Side-chain replacements in a minibinder against YtxJ

The target is the bacillithiol system redox-active protein YtxJ from Paenimyroides baculatum.

Target sequence: MNWKVLENSNQIEEIKEASHNKLQLIFKHSTRCIISKMALKNFENDFLLHDVIDAYYLDLIDYRSISNEIADDFRITHQSPQILLIKDGKVVYNESHESIDANVLKEFV

Starting binder sequence: NNYTESEKLSELHRVIKATERGEVDEGMARKNAAQLVKMFSREDILQIIAFFEMKAEKSNPGVSKQFKQLASLLKERLAQ

Computed backbone of the complex, before any changes:
């Protein structure tokens, strides 16, 4: 799977802007958590929407401050792991933990 | 003990989903717990126990009982 890396606060506004033209996804991943590893693996196996969704990977060990900024900006309680789907500058869907399922994203395309 | 990470994570996911659906009797729960302990490190099993306890707390009574059973079985096997 071909992730864009979210490692810079400036990218949050870039993602919001891009979301007016193409759905944007943020996957928050904790690299030391077995549940997060499970969720990431399942998401990667099932995600097929590369042409219509830009997918960003956020490492929660290295970039917790960016995760907190996202939670504040979008008013979405931080979870680990968590996906956020962004359209027109707004989170239109979020899910966490074992409930993360890439197949649900088809409903938003 | 020669399991790939993909095999480990797939088995964990399967156990979680089967437990949520109520598709697991006590005998199968014991087999599932034994398999997880065989595949995962002690450190990972402690995380899995914490997750099952959280699921039990947030689930309806039937599903809650199932996750409590799995957590207890994992703890029992770690004590051995």
């Amino acid at each position: 799977m071909n992730w864009k890396v979210l490692e810079n606060s400036n990218q949050i506004e870039e993602i919001k802007e891009a979301s007016h033209n193409k759905l944007q996804l943020i996957f928050k991943h904790s690299t030391r958590c077995i549940i997060s590893k499970m969720a990431l693996k399942n998401f990667e196996n099932d995600f097929l929407l590369h042409d219509v969704i830009d997918a960003y990977y956020l490492d929660l060990i290295d970039y917790r401050s960016i995760s907190n900024e996202i939670a504040d900006d979008f008013r979405i309680t931080h979870q680990s792991p968590q996906i956020l789907l962004i359209k027109d500058g707004k989170v239109v869907y979020n899910e966490s933990h074992e409930s993360i399922d890439a197949n649900v994203l088809k409903e938003f395309v | 003990n020669n399991y790939t990470e993909s095999e480990k994570l797939s088995e964990l996911h399967r156990v979680i989903k089967a437990t949520e659906r109520g598709e697991v009797d006590e005998g199968m729960a014991r087999k599932n717990a034994a398999q997880l302990v065989k595949m995962f490190s002690r450190e990972d099993i402690l995380q899995i126990i914490a997750f099952f306890e959280m699921k039990a707390e947030k689930s309806n009574p039937g599903v809650s009982k199932q996750f409590k059973q799995l957590a207890s079985l994992l703890k029992e096997r770690l004590a051995q």

Nothing here was measured, and every structure and outcome is a computed prediction.

The first step makes E5Q+Q47V in the starting design, and the predicted effect is strongly negative. In the parent, Q47 on binder helix 3 hydrogen-bonds to the backbone of target R32 and I34 and rests against I34, while E5 on helix 1 only grazes target K37. The variant cannot be placed reliably on the target. Valine's side chain cannot make hydrogen bonds, so I suspect position 47, though the two replacements are not separated. The starting design remains the parent.

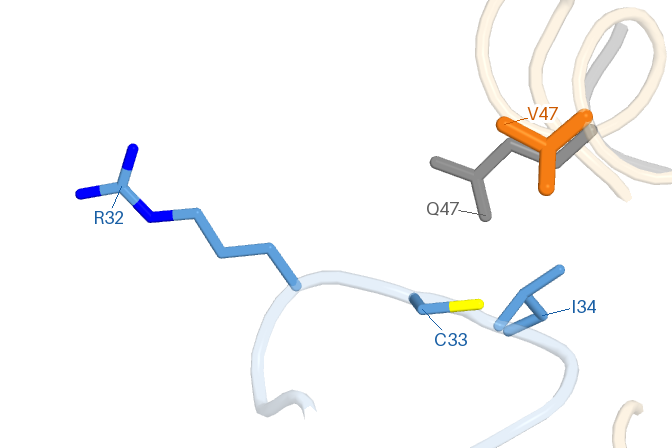
Q47V beside target R32, C33 and I34, with the old side chain in gray, the new one in orange and target residues in blue. Only one of the repeated predictions is pictured each time, with dashes for its possible hydrogen bonds; some don't hold up in repeat predictions, and the text doesn't count them.

S6D+H13F comes out ahead in the prediction. Both positions are on helix 1. D6 lies against target K41, which the serine hardly reached, putting an acid next to a base. F13 keeps the histidine's partners, target M38 and N42, and its more hydrophobic ring plausibly suits the methionine better. Either could account for the gain, and both go into the new parent.

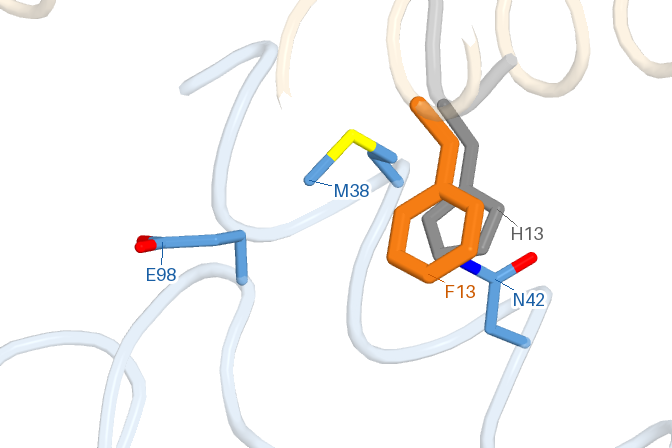
H13F with target M38, N42 and E98.

With S10Y+K17V the prediction is essentially unchanged, so the parent stays. On helix 1, S10 gives up a hydrogen bond to target K41 and K17 a glancing contact with target E98, and neither new side chain finds a lasting partner. Those two contacts seem to contribute little.

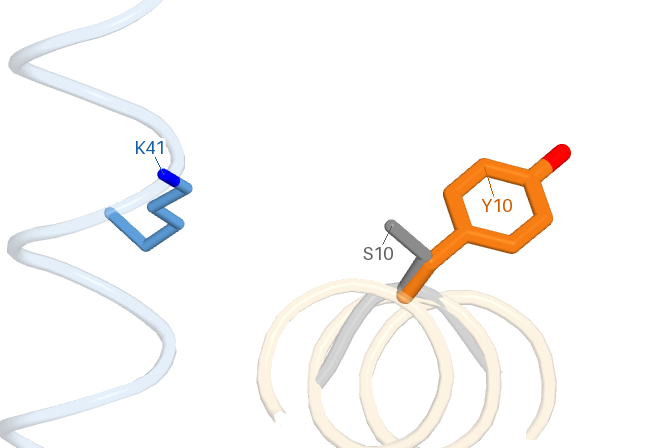
S10Y next to target K41.

E5S+Q47E has a negative predicted effect. S5 loses the faint contact with target K37. E47 sits against target C33 and I34 and still hydrogen-bonds to the I34 backbone, but the bond to the R32 backbone is gone. Glutamine's amide can both donate and accept, whereas a charged glutamate only accepts, which may explain the loss. Binder F13 also parts from target N42, and binder D44 from target I34.

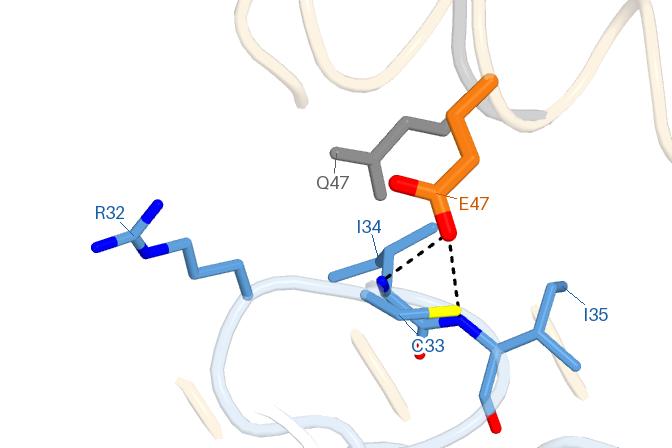
Q47E among target R32, C33, I34 and I35.

Next is L9F+F51W, which comes out behind in the prediction. F9 on helix 1 meets the same target residues as the leucine: I34, K37, M38 and K41. On helix 3, W51 keeps target I35 but exchanges H97 for E98. Elsewhere, binder D6 leaves target K41 for a hydrogen bond to N45, and binder F13 and K55 lose their packing against target N42 and E98, respectively. My reading is that extra bulk at one or both sites nudges the helices out of a good fit.

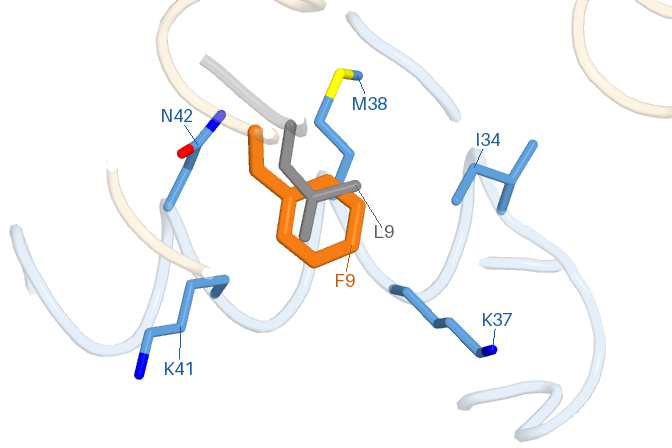
L9F with target I34, K37, M38, K41 and N42.

For D6E+I16F the predicted effect is negative. E6 lies against target K41 just as the aspartate did. I16 on helix 1 spans target M38 and E98, but the phenylalanine reaches only E98, so lost hydrophobic contact with the methionine is the likelier cause. A new salt bridge from binder E5 to target K37 does not make up the difference.

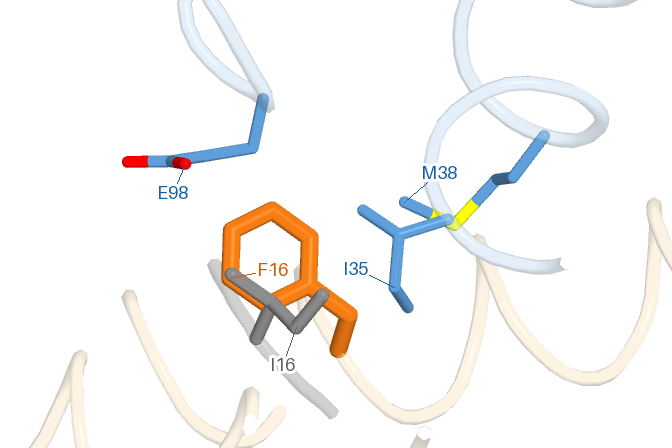
I16F near target I35, M38 and E98.

E5Q+I16Y also falls behind the parent in the prediction. Q5 brushes target K37 as lightly as the glutamate did, and Y16, like F16, keeps target E98 while losing M38. Binder F51 picks up M38 and binder E20 is no longer close to E98, but the binder's D6 comes off target K41 and its Q47 loses the bond to the target R32 backbone. Both aromatic rings give up the same contact, which suggests that isoleucine fits this spot better.

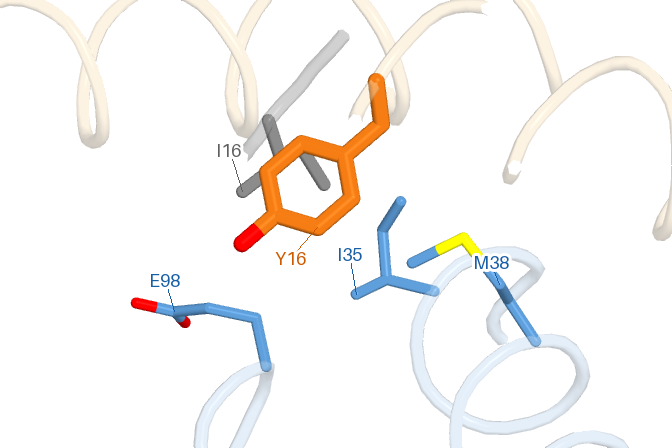
I16Y near target I35, M38 and E98.

The pair F13D+F51G has a large negative effect in the prediction. D13 hydrogen-bonds to target N42 but no longer covers M38, and glycine at 51 abandons target I35 and H97, leaving a marginal contact with E98. Among the knock-on changes, binder I16 loses target E98 and binder Q47 its bond to target R32, although binder E5 gains a salt bridge to target K37. Removing both rings probably strips away much of the hydrophobic interface.

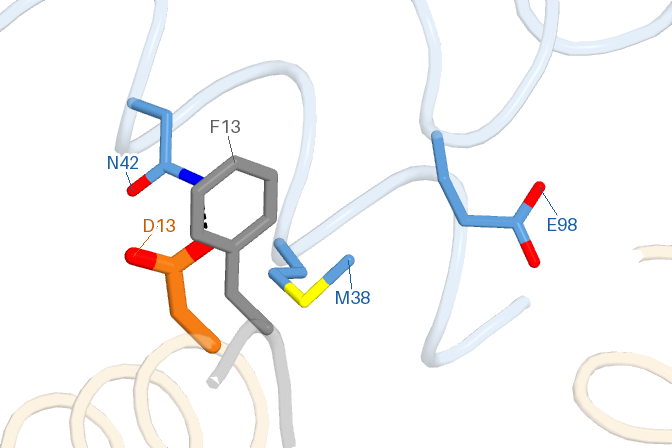
F13D with target M38, N42 and E98.

K17M+K55R comes out level with the parent and is not kept. M17 lacks even the lysine's slight contact with target E98. On helix 3, R55 reproduces both the packing and the salt bridge that K55 makes with E98, so either long, positive side chain appears to serve.

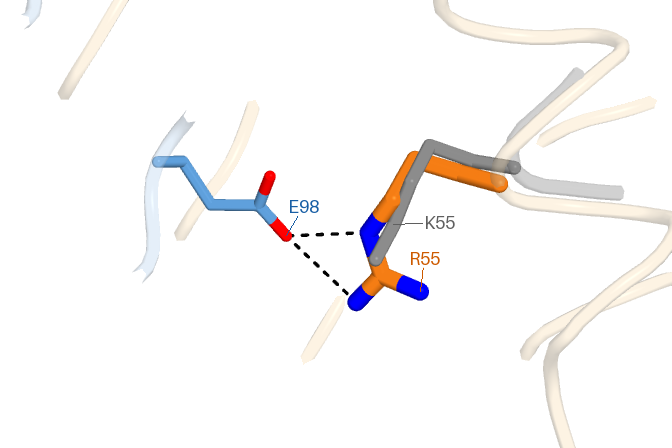
K55R beside target E98.

L12P+F40M comes out behind in the prediction. P12 on helix 1 still touches target M38, and M40, in a binder loop, keeps target I34 and adds M38. Binder F13 gains target A39 and E98, and binder I48 gains M38, while binder L9 loses I34. The contacts do not readily explain the result. Proline lacks the backbone NH that a helix needs, so the cost may lie in the binder's own fold.

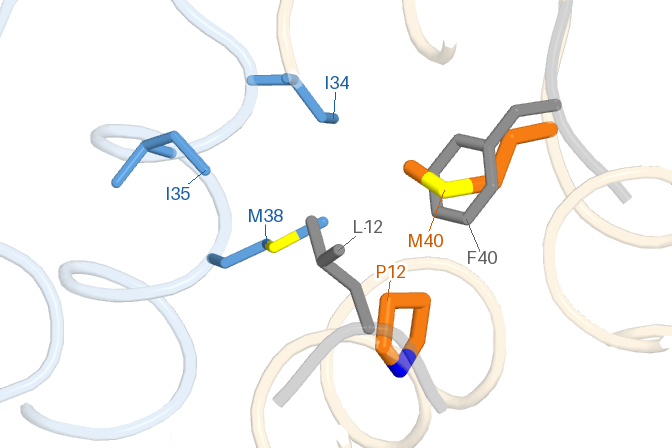
L12P and F40M with target I34, I35 and M38.

With L12R+F13Y, the predicted effect is strongly negative. In the parent these helix 1 neighbours both lie against target M38, with F13 also reaching N42, whereas the variant has no dependable placement. Arginine would bring a charge into a hydrophobic patch, which seems the greater disturbance, but the tyrosine hydroxyl could contribute too.

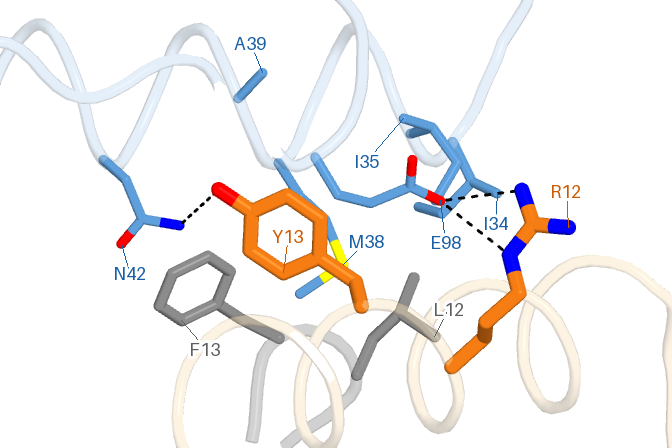
L12R and F13Y among target I34, I35, M38, A39, N42 and E98.

L9M+F51Q lands far behind in the prediction. M9 retains the leucine's contacts with target I34, K37, M38 and K41, and Q51 keeps target I35 but loses H97. That is a small visible change for so large an effect. I would guess that a flexible amide is a poor substitute for a hydrophobic ring against I35, though the methionine may also fit less snugly.

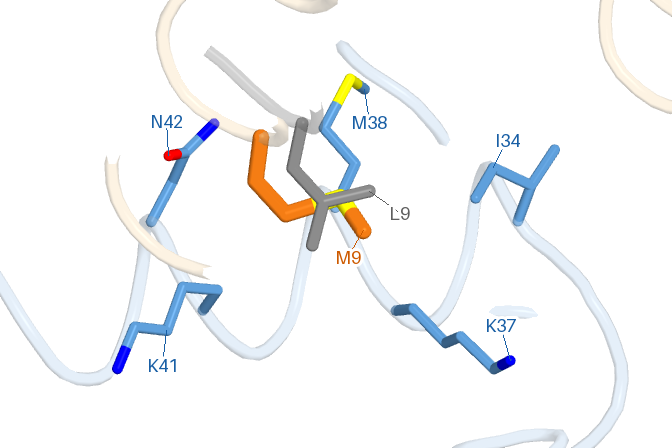
L9M with target I34, K37, M38, K41 and N42.

For S10N+E20R the predicted effect is positive. N10 preserves the serine's hydrogen bond to target K41. Further along helix 1, E20 held a negative charge close to target E98, and the arginine instead forms a salt bridge with E98 and a hydrogen bond to target S99. Relief of that repulsion is an attractive explanation, although N10 may share the credit. Binder F13 loses target N42, and binder K55 its packing against E98. This variant becomes the parent.

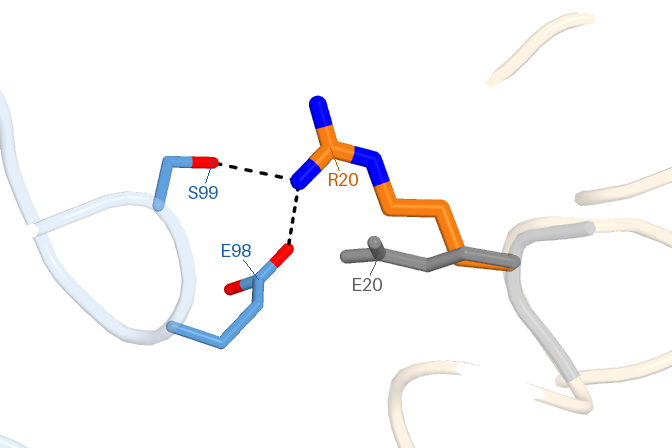
E20R beside target E98 and S99.

R20V+K58M makes no appreciable difference to the prediction, and the parent is retained. V20 gives up the salt bridge and hydrogen bond and only skims target E98, while binder K17 now settles against that residue. On helix 3, M58 loses a faint contact with target Q79. Since the arginine can go at so little cost, removing the acid at 20 may matter more than adding a base.

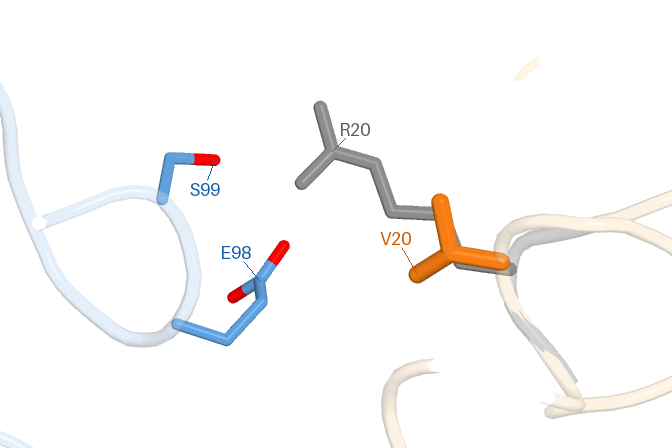
R20V beside target E98 and S99.

D6S+K17M comes out ahead in the prediction, and both replacements are carried forward. Restoring S6 reduces the contact with target K41 to a graze, M17 touches target E98 as lightly as the lysine did, and binder K55 regains its packing against E98. These small shifts do not clearly explain the gain, and K17M was neutral alongside K55R in an earlier parent. The result does hint that F13, more than D6, lay behind the benefit of S6D+H13F.

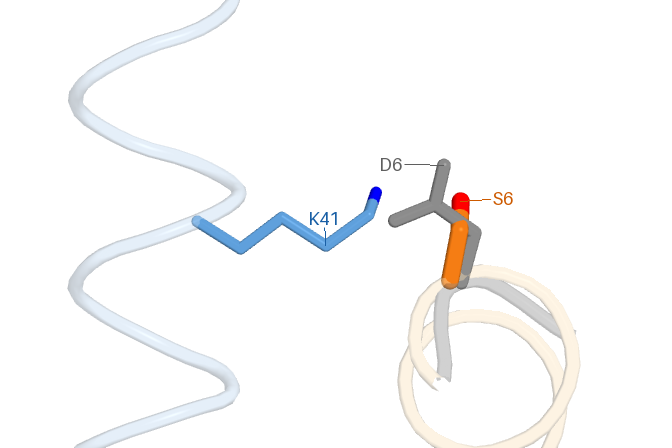
D6S next to target K41.

The predicted effect of F13W+Q47D is large and negative. W13 keeps target M38 and adds E98, but D47 loses the backbone hydrogen bonds and only brushes target R32, C33 and I34. Aspartate is shorter than glutamine and has no amide to donate from. That fits the other losses at position 47, although a cost from the bulky tryptophan cannot be excluded.

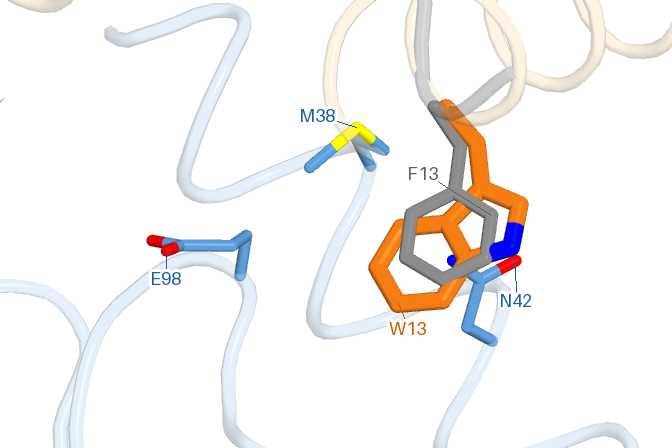
F13W with target M38, N42 and E98.

The best design overall is the one produced by D6S+K17M, which differs from the start by S10N+H13F+K17M+E20R. It comes out far ahead of the starting design in the prediction, with a confidently modelled interface.

Final binder sequence: NNYTESEKLNELFRVIMATRRGEVDEGMARKNAAQLVKMFSREDILQIIAFFEMKAEKSNPGVSKQFKQLASLLKERLAQ

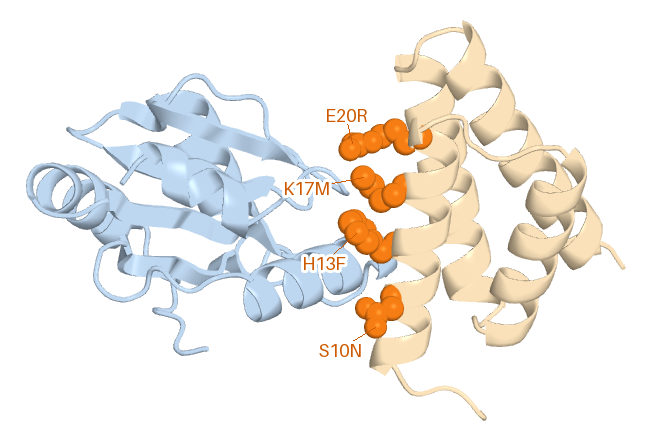
The whole final complex, with the target in pale blue, the binder in pale orange and side chains that differ from the start as orange spheres.

Against this target, the predictions favor well-fitted hydrophobic cover for target I34, I35 and M38, supplied by binder L9, L12, F13 and I16 on helix 1, F40 in the loop and F51 on helix 3. They favor glutamine at binder position 47, where it bonds to the backbone of target R32 and I34. Around target E98, they favor lysine or arginine at binder position 55 and a non-acidic residue at 20, where arginine and valine fare similarly. Binder positions 10, 17 and 58 appear tolerant.

Because the replacements came in pairs, the lessons for single positions are inferences. With that caution, the predictions argue against aromatic rings at binder position 16, extra bulk at 9 and 51 together, glycine or glutamine at 51, proline or arginine at 12, and valine or an acid at 47. Every variant that gives up F13 also falls far behind, so the predictions favor keeping that plain ring against target M38.